The surface this binder covers is mostly helical, a patch of aromatic and aliphatic side chains with charged residues around it. It belongs to the NAD-dependent DNA ligase LigA from Polynucleobacter, possibly a single domain of the enzyme, and the binder is a nanobody. All structures and binding outcomes here come from computation, not measurement.

Target sequence: MAVTKKQTLEELKQLEKKYESLVWYARKSPEQIATFPRLQDAIDRVEQQYPNETADLRSARTGDWSHGFNSGMLAATRLAQELMKFEPEVAYVNFPDLMT

Starting nanobody: QVQLQESGGGLVQAGGSLRLSCAASGSISNILPMGWYRQAPGKQRELVAAIFPFDVTEYANSVKGRFTISRDNAANTVYLQMNSLKPEDTAVYYCNVVLDLDGGRTAPYWGQGTQVTVSS

Co-folded model of the target and the binder:
């Protein structure tokens, strides 16, 4: 399978945006919202964009695990983008089964 | 730890424009707002403009429509475009970044300030 560097970087940037938003969301506190009321507008935008993922973060059962997963994905997508600086414009990749 | 480097202040005639810049360096993944405050002699420091994640902005009423805050996420730099400047805009302008620390704590960081002087 052939992929372009541009396509790969676009996908990584979208993933980074997602996980950046979710990590940011998980760290907000009532004290911060009281200090900066406009934070509620930003919180609402994250919930509208990622309703299932933010619900997982609010759940007592899944919240800690979800925050850990999102944080790891953010670090990994950032590292992958740095490594892409040394890749050719077209590359061949085998896609692992990431859903197991 | 965040270091802030401000630029763009100076002397300008009323009706003119200036663009302030503030580059934040260091570990910045946990930013709440970035923005600008100002303090004129004999007055309290006041918010001018702030930008929050996801393009949420806030402006003082006295600058709405004239000032625009923006952010370059890749460069961790915040800008204040100041148009239609008035003598009452004369002040020291301070860049501010607020970090989100563990346990819901916050840490504000301030620039050294840059003088903006608007002459008639």
């Amino acid at each position: 399978m052939a992929v372009t560097k541009k396509q790969t970087l676009e996908e990584l940037k979208q993933l980074e945006k997602k996980y950046e938003s979710l990590v940011w969301y998980a760290r907000k506190s009532p004290e911060q919202i009281a200090t900066f009321p406009r934070l509620q507008d930003a919180i609402d935008r994250v919930e509208q964009q990622y309703p299932n993922e933010t619900a997982d973060l609010r759940s007592a059962r899944t919240g800690d695990w979800s925050h850990g997963f999102n944080s790891g994905m953010l670090a990994a997508t950032r590292l992958a983008q740095e490594l892409m600086k040394f890749e050719p414009e077209v590359a061949y990749v085998n896609f692992p089964d990431l859903m197991t | 730890q965040v270091q802030l480097q401000e630029s763009g202040g100076g002397l300008v005639q009323a009706g003119g424009s200036l663009r302030l810049s503030c580059a934040a360096s260091g570990s910045i993944s946990n930013i709440l707002p970035m923005g600008w405050y100002r303090q004129a002699p004999g007055k309290q420091r006041e918010l001018v403009a702030a930008i929050f994640p996801f393009d949420v902005t806030e402006y003082a009423n006295s600058v709405k429509g004239r000032f625009t805050i923006s952010r370059d996420n890749a460069a961790n730099t915040v800008y204040l475009q100041m148009n239609s400047l008035k003598p009452e805009d004369t002040a020291v302008y301070y860049c501010n970044v607020v970090l989100d620390l563990d346990g819901g704590r916050t840490a504000p960081y301030w620039g050294q300030g840059t003088q903006v002087t608007v002459s008639s």

Numbering is sequential along each chain and follows no antibody scheme. Replaced residues always belong to the binder, and the residues they touch belong to the target. At the start, the binding loops CDR1 and CDR3 share the target's Phe36, CDR2 lies along the target helix from Arg38 to Val46, and two CDR3 aspartates meet the target's Arg27.

The first variant has methionine in place of Phe54 and tryptophan in place of Asp100. Phe54, in CDR2, rests against Ser21, Trp24, Ala42, Arg45 and Val46. Asp100, in CDR3, forms salt bridges with Arg27 and Lys28 and hydrogen bonds with Arg27 and Gln32. Predicted affinity rises sharply, making this the best design so far.

Met54 leaves Ser21 and Trp24, reaches Gln49 and keeps a backbone hydrogen bond to Arg45. Trp100 covers Trp24, Gln32, Phe36 and Leu39. CDR1 adjusts too: Asn30 meets Lys17, Ile31 meets Glu20 and Trp24, and Leu32 loses contacts. Burying nonpolar surface plausibly pays more than the salt bridges did, though neither replacement can be credited alone.

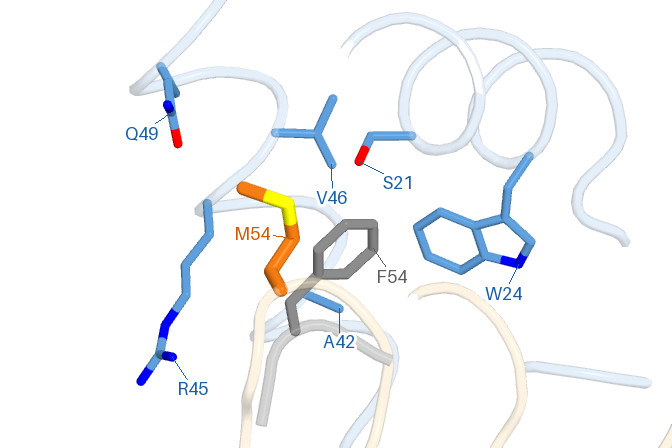
Methionine (orange, new) in place of Phe54 (gray, old), with target residues including Trp24, Arg45 and Gln49 in blue. Dashes in these pictures mark polar contacts in a single prediction; the text follows the consensus of the predictions, so the two can differ.

With both carried forward, the next variant puts tyrosine in place of Phe52, serine in place of Asp55 and glycine in place of Thr57. Within CDR2, Phe52 touches Phe36, Arg38 and Leu39, Asp55 has a salt bridge to Lys17 and a backbone hydrogen bond to Arg45, and Thr57 has a backbone bond to Arg38. Predicted affinity is essentially unchanged, and the variant is set aside. Tyr52 keeps the same partners, while Ser55 and Gly57 only graze the target. The lost polar bonds may be worth little, unless another change compensates.

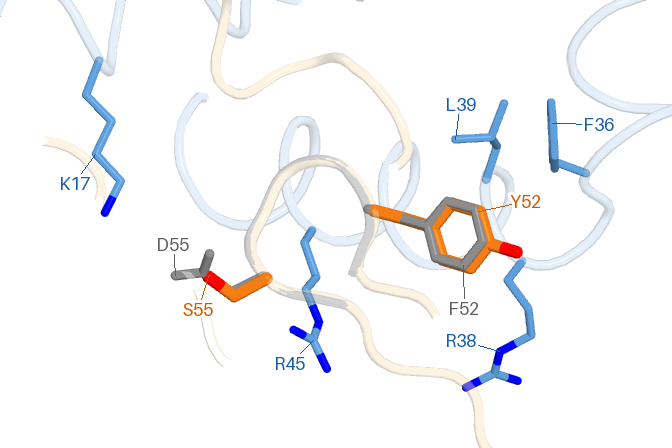
Tyrosine in place of Phe52 and serine in place of Asp55, near target Lys17, Phe36, Arg38 and Arg45.

Leucine in place of Ile31 comes with aspartate in place of Gly104. Ile31 lies against Glu20 and Trp24, and Gly104, in CDR3, has a backbone hydrogen bond to the target's Ser29. The pair scores far below the best design so far. Leu31 retains its neighbors and Asp104 still bonds to Ser29, but the new carboxylate sits near the target's Glu31, which probably repels it. The binder's Trp100 also loses Trp24.

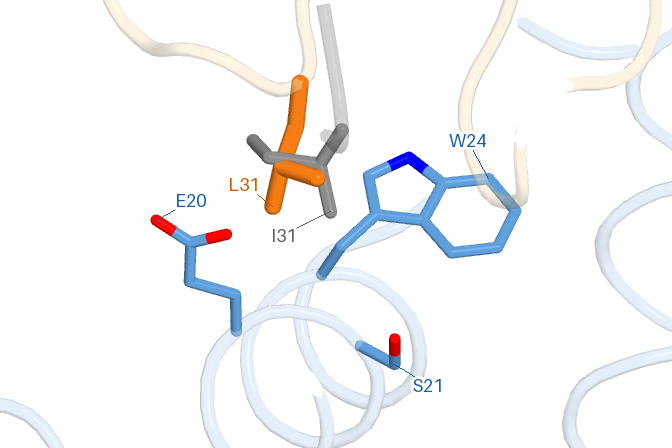
Leucine in place of Ile31, beside target Glu20, Ser21 and Trp24.

Another variant has lysine in place of Phe52, serine in place of Asp55 and arginine in place of Trp100. Both aromatic residues cover Phe36 and Leu39, and Asp55 pairs with Lys17. These replacements are predicted to weaken binding greatly, and no reliable bound arrangement emerges. Since Ser55 was tolerated earlier, positive charges on a nonpolar patch beside the target's Arg38 are the likelier cause.

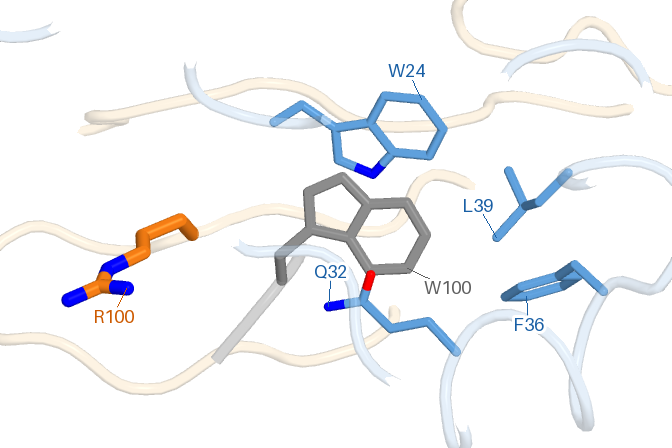
Arginine in place of Trp100, overlaid on the earlier pose with target Trp24, Gln32, Phe36 and Leu39.

Next come phenylalanine in place of Pro53, tyrosine in place of Val98 and histidine in place of Trp100. Pro53 in CDR2 touches Trp24 and Leu39, Val98 in CDR3 touches Phe36, and Trp100 spans both sites. Predicted affinity falls steeply. Phe53 meets Ser21 and Trp24 and Tyr98 stays on Phe36, but His100 offers only a hydrogen bond to Gln32. Its smaller, more polar ring probably cannot supply tryptophan's packing.

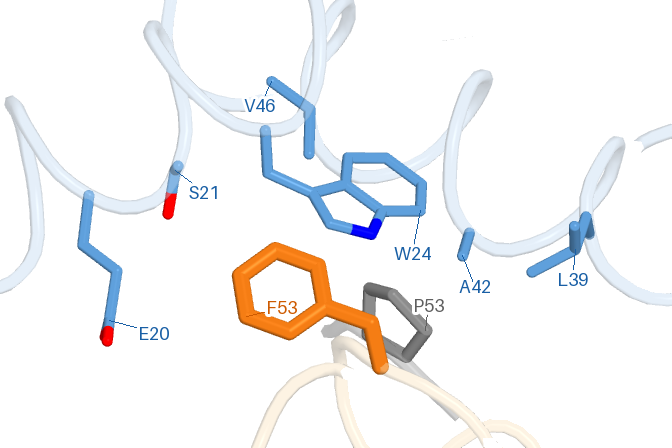
Phenylalanine in place of Pro53, near target Ser21, Trp24 and Leu39.

A variant spanning all three loops has aspartate in place of Asn30, tryptophan in place of Met54 and isoleucine in place of Thr106. Asn30 touches Lys17, Met54 sits among Ala42, Arg45, Val46 and Gln49, and Thr106 brushes Gln32 and Phe36. The combination is computed to be strongly unfavorable. The binder's placement becomes uncertain, so crowding by the bulky Trp54 is only a guess.

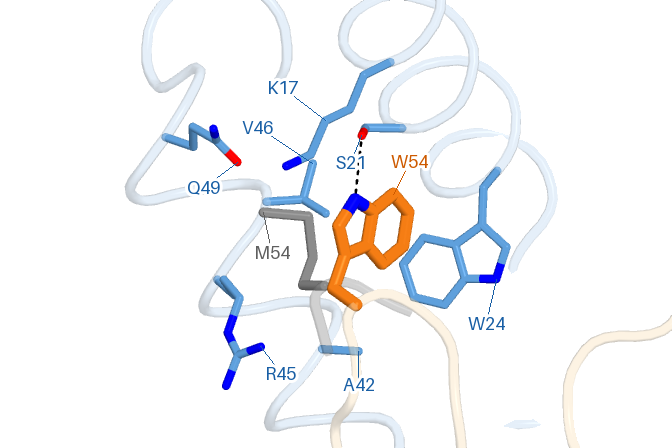
Tryptophan in place of Met54, among target Ala42, Arg45, Val46 and Gln49.

Phenylalanine in place of Ile31 is then joined by glutamate in place of Pro53 and leucine in place of Thr57. Ile31 and Pro53 both lean on Trp24, while Thr57 bonds to Arg38. This variant scores far below the best design so far and yields no trustworthy complex. Glutamate may be costly because it brings charge to a nonpolar site and removes proline's restraint on the loop.

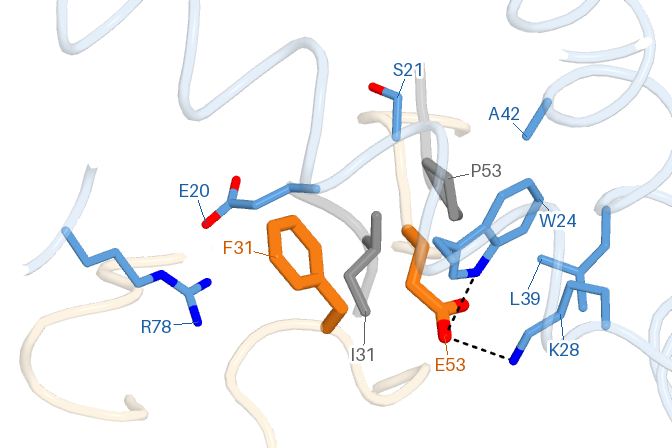
Glutamate in place of Pro53 and phenylalanine in place of Ile31, near target Glu20, Trp24 and Leu39.

Three CDR2 neighbors change together, with threonine in place of Val56, isoleucine in place of Thr57 and histidine in place of Glu58. All the old residues contact Arg38, and Val56 also touches Asp41, Ala42 and Arg45. The set is predicted to impair binding severely, leaving the new contacts unresolved. Threonine resembles valine in shape, but its hydroxyl may be hard to bury against the helix.

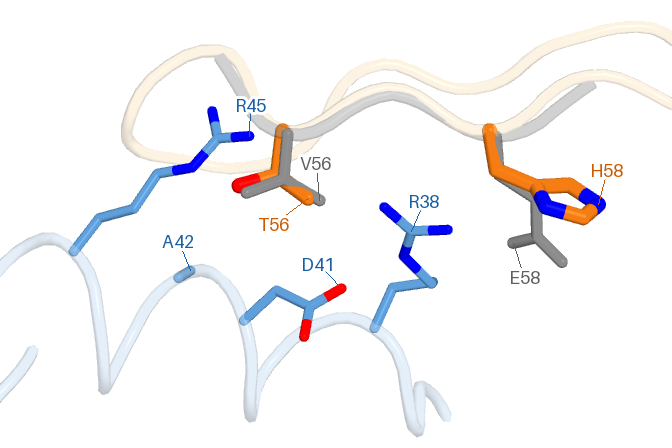
Threonine in place of Val56 and histidine in place of Glu58, overlaid on the earlier pose with target Arg38, Asp41, Ala42 and Arg45.

Tyrosine in place of Phe52 returns, now with tyrosine in place of Asp55 and lysine in place of Gly104. The old residues' partners include Phe36, Lys17 and Ser29, respectively. Predicted affinity falls a long way. Tyr52 preserves its contacts and Tyr55 rests on Lys17, but Lys104 finds no stable partner. Elsewhere, the binder's Val56 loses Arg38 and its Trp100 loses Leu39. Glycine may allow a CDR3 backbone shape that other residues resist.

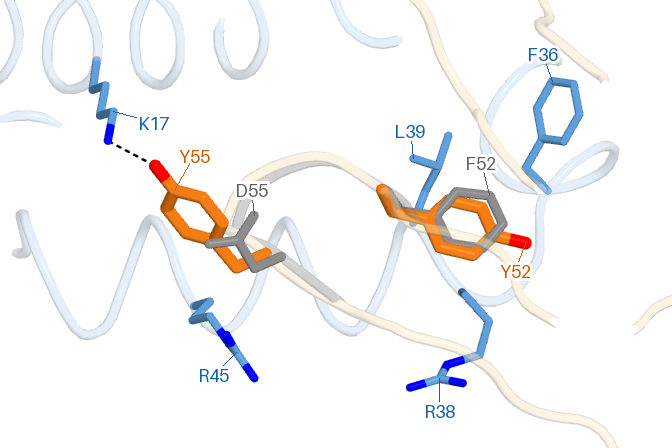
Tyrosines in place of Phe52 and Asp55, near target Lys17, Phe36, Arg38 and Arg45.

In CDR1, proline in place of the binder's Ser29 accompanies leucine in place of Ile31. The serine only skims Glu20, whereas Ile31 touches Glu20 and Trp24. The pair is predicted to weaken binding. Pro29 makes no lasting contact, Leu31 holds only Trp24, and the binder's Trp100 again loses Trp24. That loss recurs with Leu31, hinting that side-chain branching here affects neighboring packing.

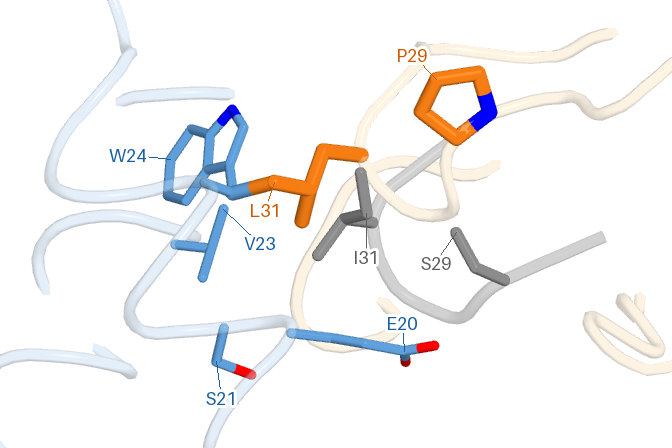
Leucine in place of Ile31 and proline in place of Ser29, beside target Glu20 and Trp24.

Leucine in place of Ile31 is also tried with asparagine in place of Phe52 and proline in place of Val98. Ile31 lies on Trp24, and the other two share Phe36. The result is computed to be highly unfavorable, with no dependable binding geometry. Losing the aromatic ring could uncover nonpolar surface, and proline could distort the base of CDR3.

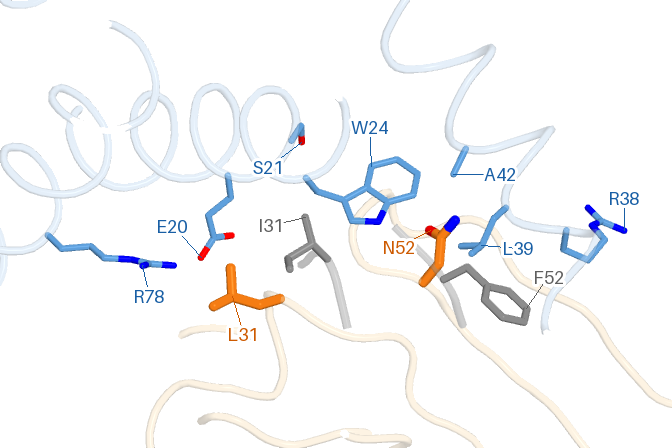
Leucine in place of Ile31 and asparagine in place of Phe52, overlaid on the earlier pose with target Trp24, Arg38 and Leu39.

The next variant carries serine in place of Ile31, glutamine in place of Val56 and threonine in place of Gly104. Ile31 meets Glu20 and Trp24, Val56 the helix around Ala42, and Gly104 the target's Ser29. It scores far below the best design so far. The complex is too uncertain to explain why, although exchanging two nonpolar side chains for polar ones may contribute.

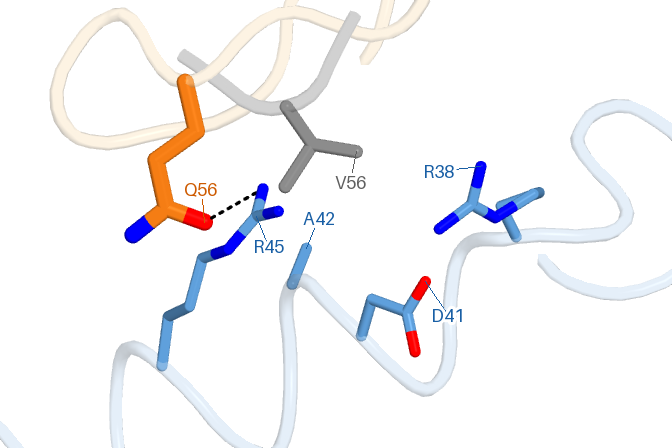
Glutamine in place of Val56, against target Arg38, Asp41, Ala42 and Arg45.

Alanine in place of Pro33 is combined with tyrosine in place of Phe52 and valine in place of Thr57. Pro33, in CDR1, touches Phe36, Phe52 covers Phe36, Arg38 and Leu39, and Thr57 bonds to Arg38. Predicted affinity rises, and this becomes the best design so far.

Tyr52 and Val57 preserve the old contacts, while Ala33 has no consistent partner. CDR1 rearranges: Asn30 trades Lys17 for a hydrogen bond to Arg78, Leu32 gains Trp24 and Gln32, and Ile31 releases Glu20 and Trp24. Removing proline may let the loop settle differently, but no variant isolates that effect.

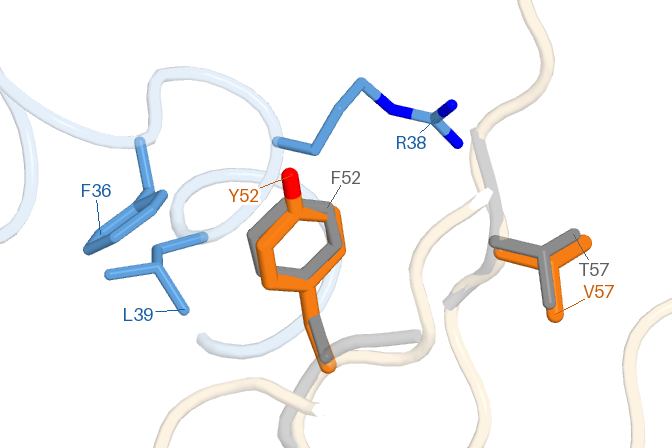
Tyrosine in place of Phe52 and valine in place of Thr57, with target Phe36, Arg38 and Leu39.

On this new background, CDR3 receives tyrosine in place of Asp102, serine in place of Gly103 and aspartate in place of Pro108. Only Asp102 engages the target steadily, through a salt bridge to Arg27. The replacements are predicted to strengthen binding, and all are carried forward. Tyr102 lies against Val23 and Arg27, with a backbone hydrogen bond to the latter, and the binder's Ala33 now reaches Phe36. Ser103 and Asp108 lack stable contacts, so the ring's packing is the likeliest explanation, though they could influence loop shape.

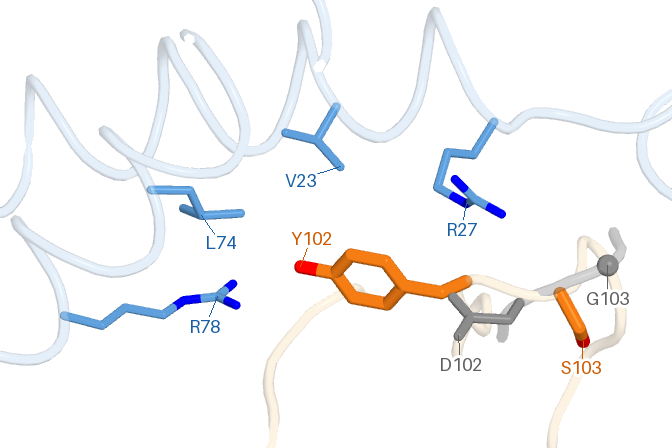
Tyrosine in place of Asp102 and serine in place of Gly103, near target Val23, Arg27, Leu74 and Arg78.

Serine in place of Tyr52 is then paired with tyrosine in place of Gly104. Tyr52 covers Phe36, Arg38 and Leu39, and Gly104 now has backbone hydrogen bonds to the target's Ser29 and Gln32. Predicted affinity falls sharply, and the binder cannot be placed reliably. Serine is probably too small to cover its site, while tyrosine may strain CDR3.

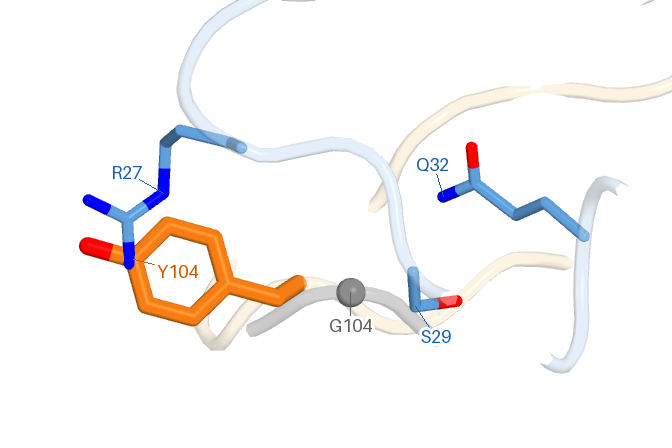
Tyrosine in place of Gly104, overlaid on the earlier pose with target Arg27, Ser29 and Gln32.

Another pair is leucine in place of Met54 and threonine in place of Tyr102. Met54 lies along the helix from Ala42 to Gln49, and Tyr102 touches Val23 and Arg27. Together they are predicted to impair binding greatly. No convincing complex shows why, but branched leucine may fit less well than flexible methionine, and threonine offers less surface than a ring.

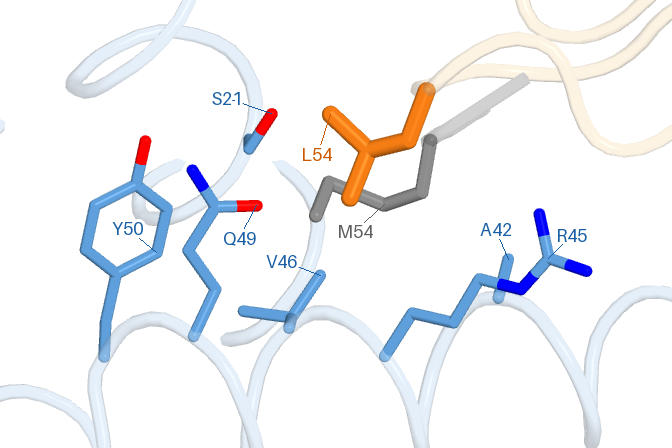
Leucine in place of Met54, overlaid on the earlier pose with target Ala42, Arg45, Val46 and Gln49.

Tryptophan in place of Asp55 comes with phenylalanine in place of Leu101 and serine in place of Gly104. Backbone hydrogen bonds link Asp55 to Arg45 and Gly104 to Ser29 and Gln32, while Leu101 in CDR3 has no regular partner. The variant scores far below the best design so far, and its contacts cannot be assigned. Losing glycine is again a suspect, as is the added bulk.

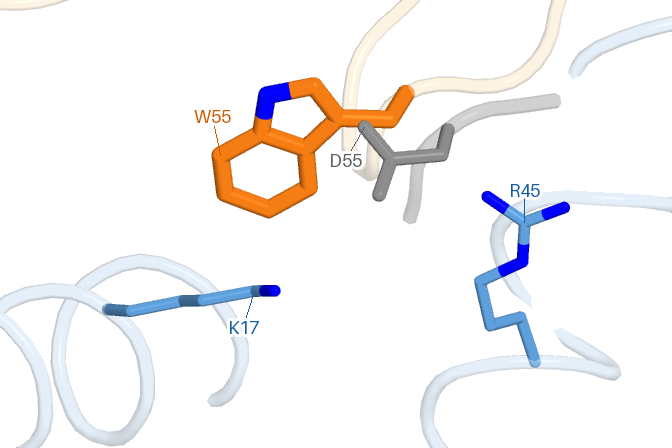
Tryptophan in place of Asp55, near target Lys17 and Arg45.

The best design overall combines Ala33, Tyr52, Met54, Val57, Trp100, Tyr102, Ser103 and Asp108. Its predicted affinity is far above the starting nanobody's, and its interface is modelled with confidence.

Final sequence: QVQLQESGGGLVQAGGSLRLSCAASGSISNILAMGWYRQAPGKQRELVAAIYPMDVVEYANSVKGRFTISRDNAANTVYLQMNSLKPEDTAVYYCNVVLWLYSGRTADYWGQGTQVTVSS

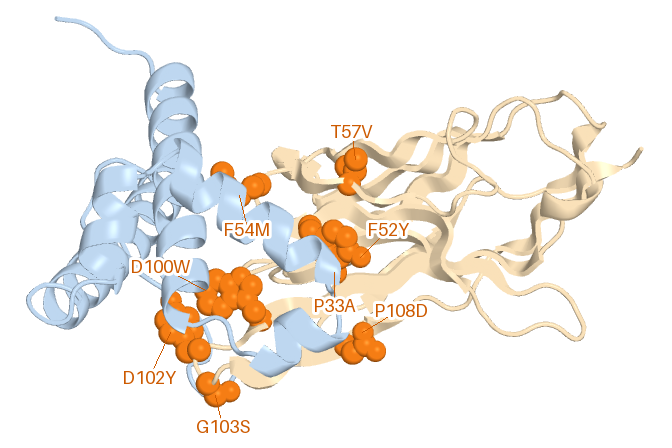
The whole final complex, with the target pale blue, the binder pale orange and side chains that differ from the start as orange spheres.

The predictions favor broad nonpolar coverage of the target's Val23, Trp24, Phe36 and Leu39. In the binder, that means phenylalanine or tyrosine at position 52, tryptophan at 100, which ends up on Val23 and Trp24, and tyrosine at 102 against Val23 and Arg27, supported by Leu32, Ala33 and Val98. The target helix around Ala42 suits the binder's compact Pro53 and Val56 and flexible Met54, with backbone hydrogen bonds tying CDR2 to Arg38 and Arg45.

They also favor keeping the binder's Gly104 and Ile31, since every variant replacing either scores lower, although Ile31 has no contact in the final interface. Because replacements always come in groups, these preferences remain inferences. What seems best avoided is small or charged side chains at the aromatic positions, extra bulk or branching at 54, polar groups at 53 and 56, and negative charge beside the target's Glu31.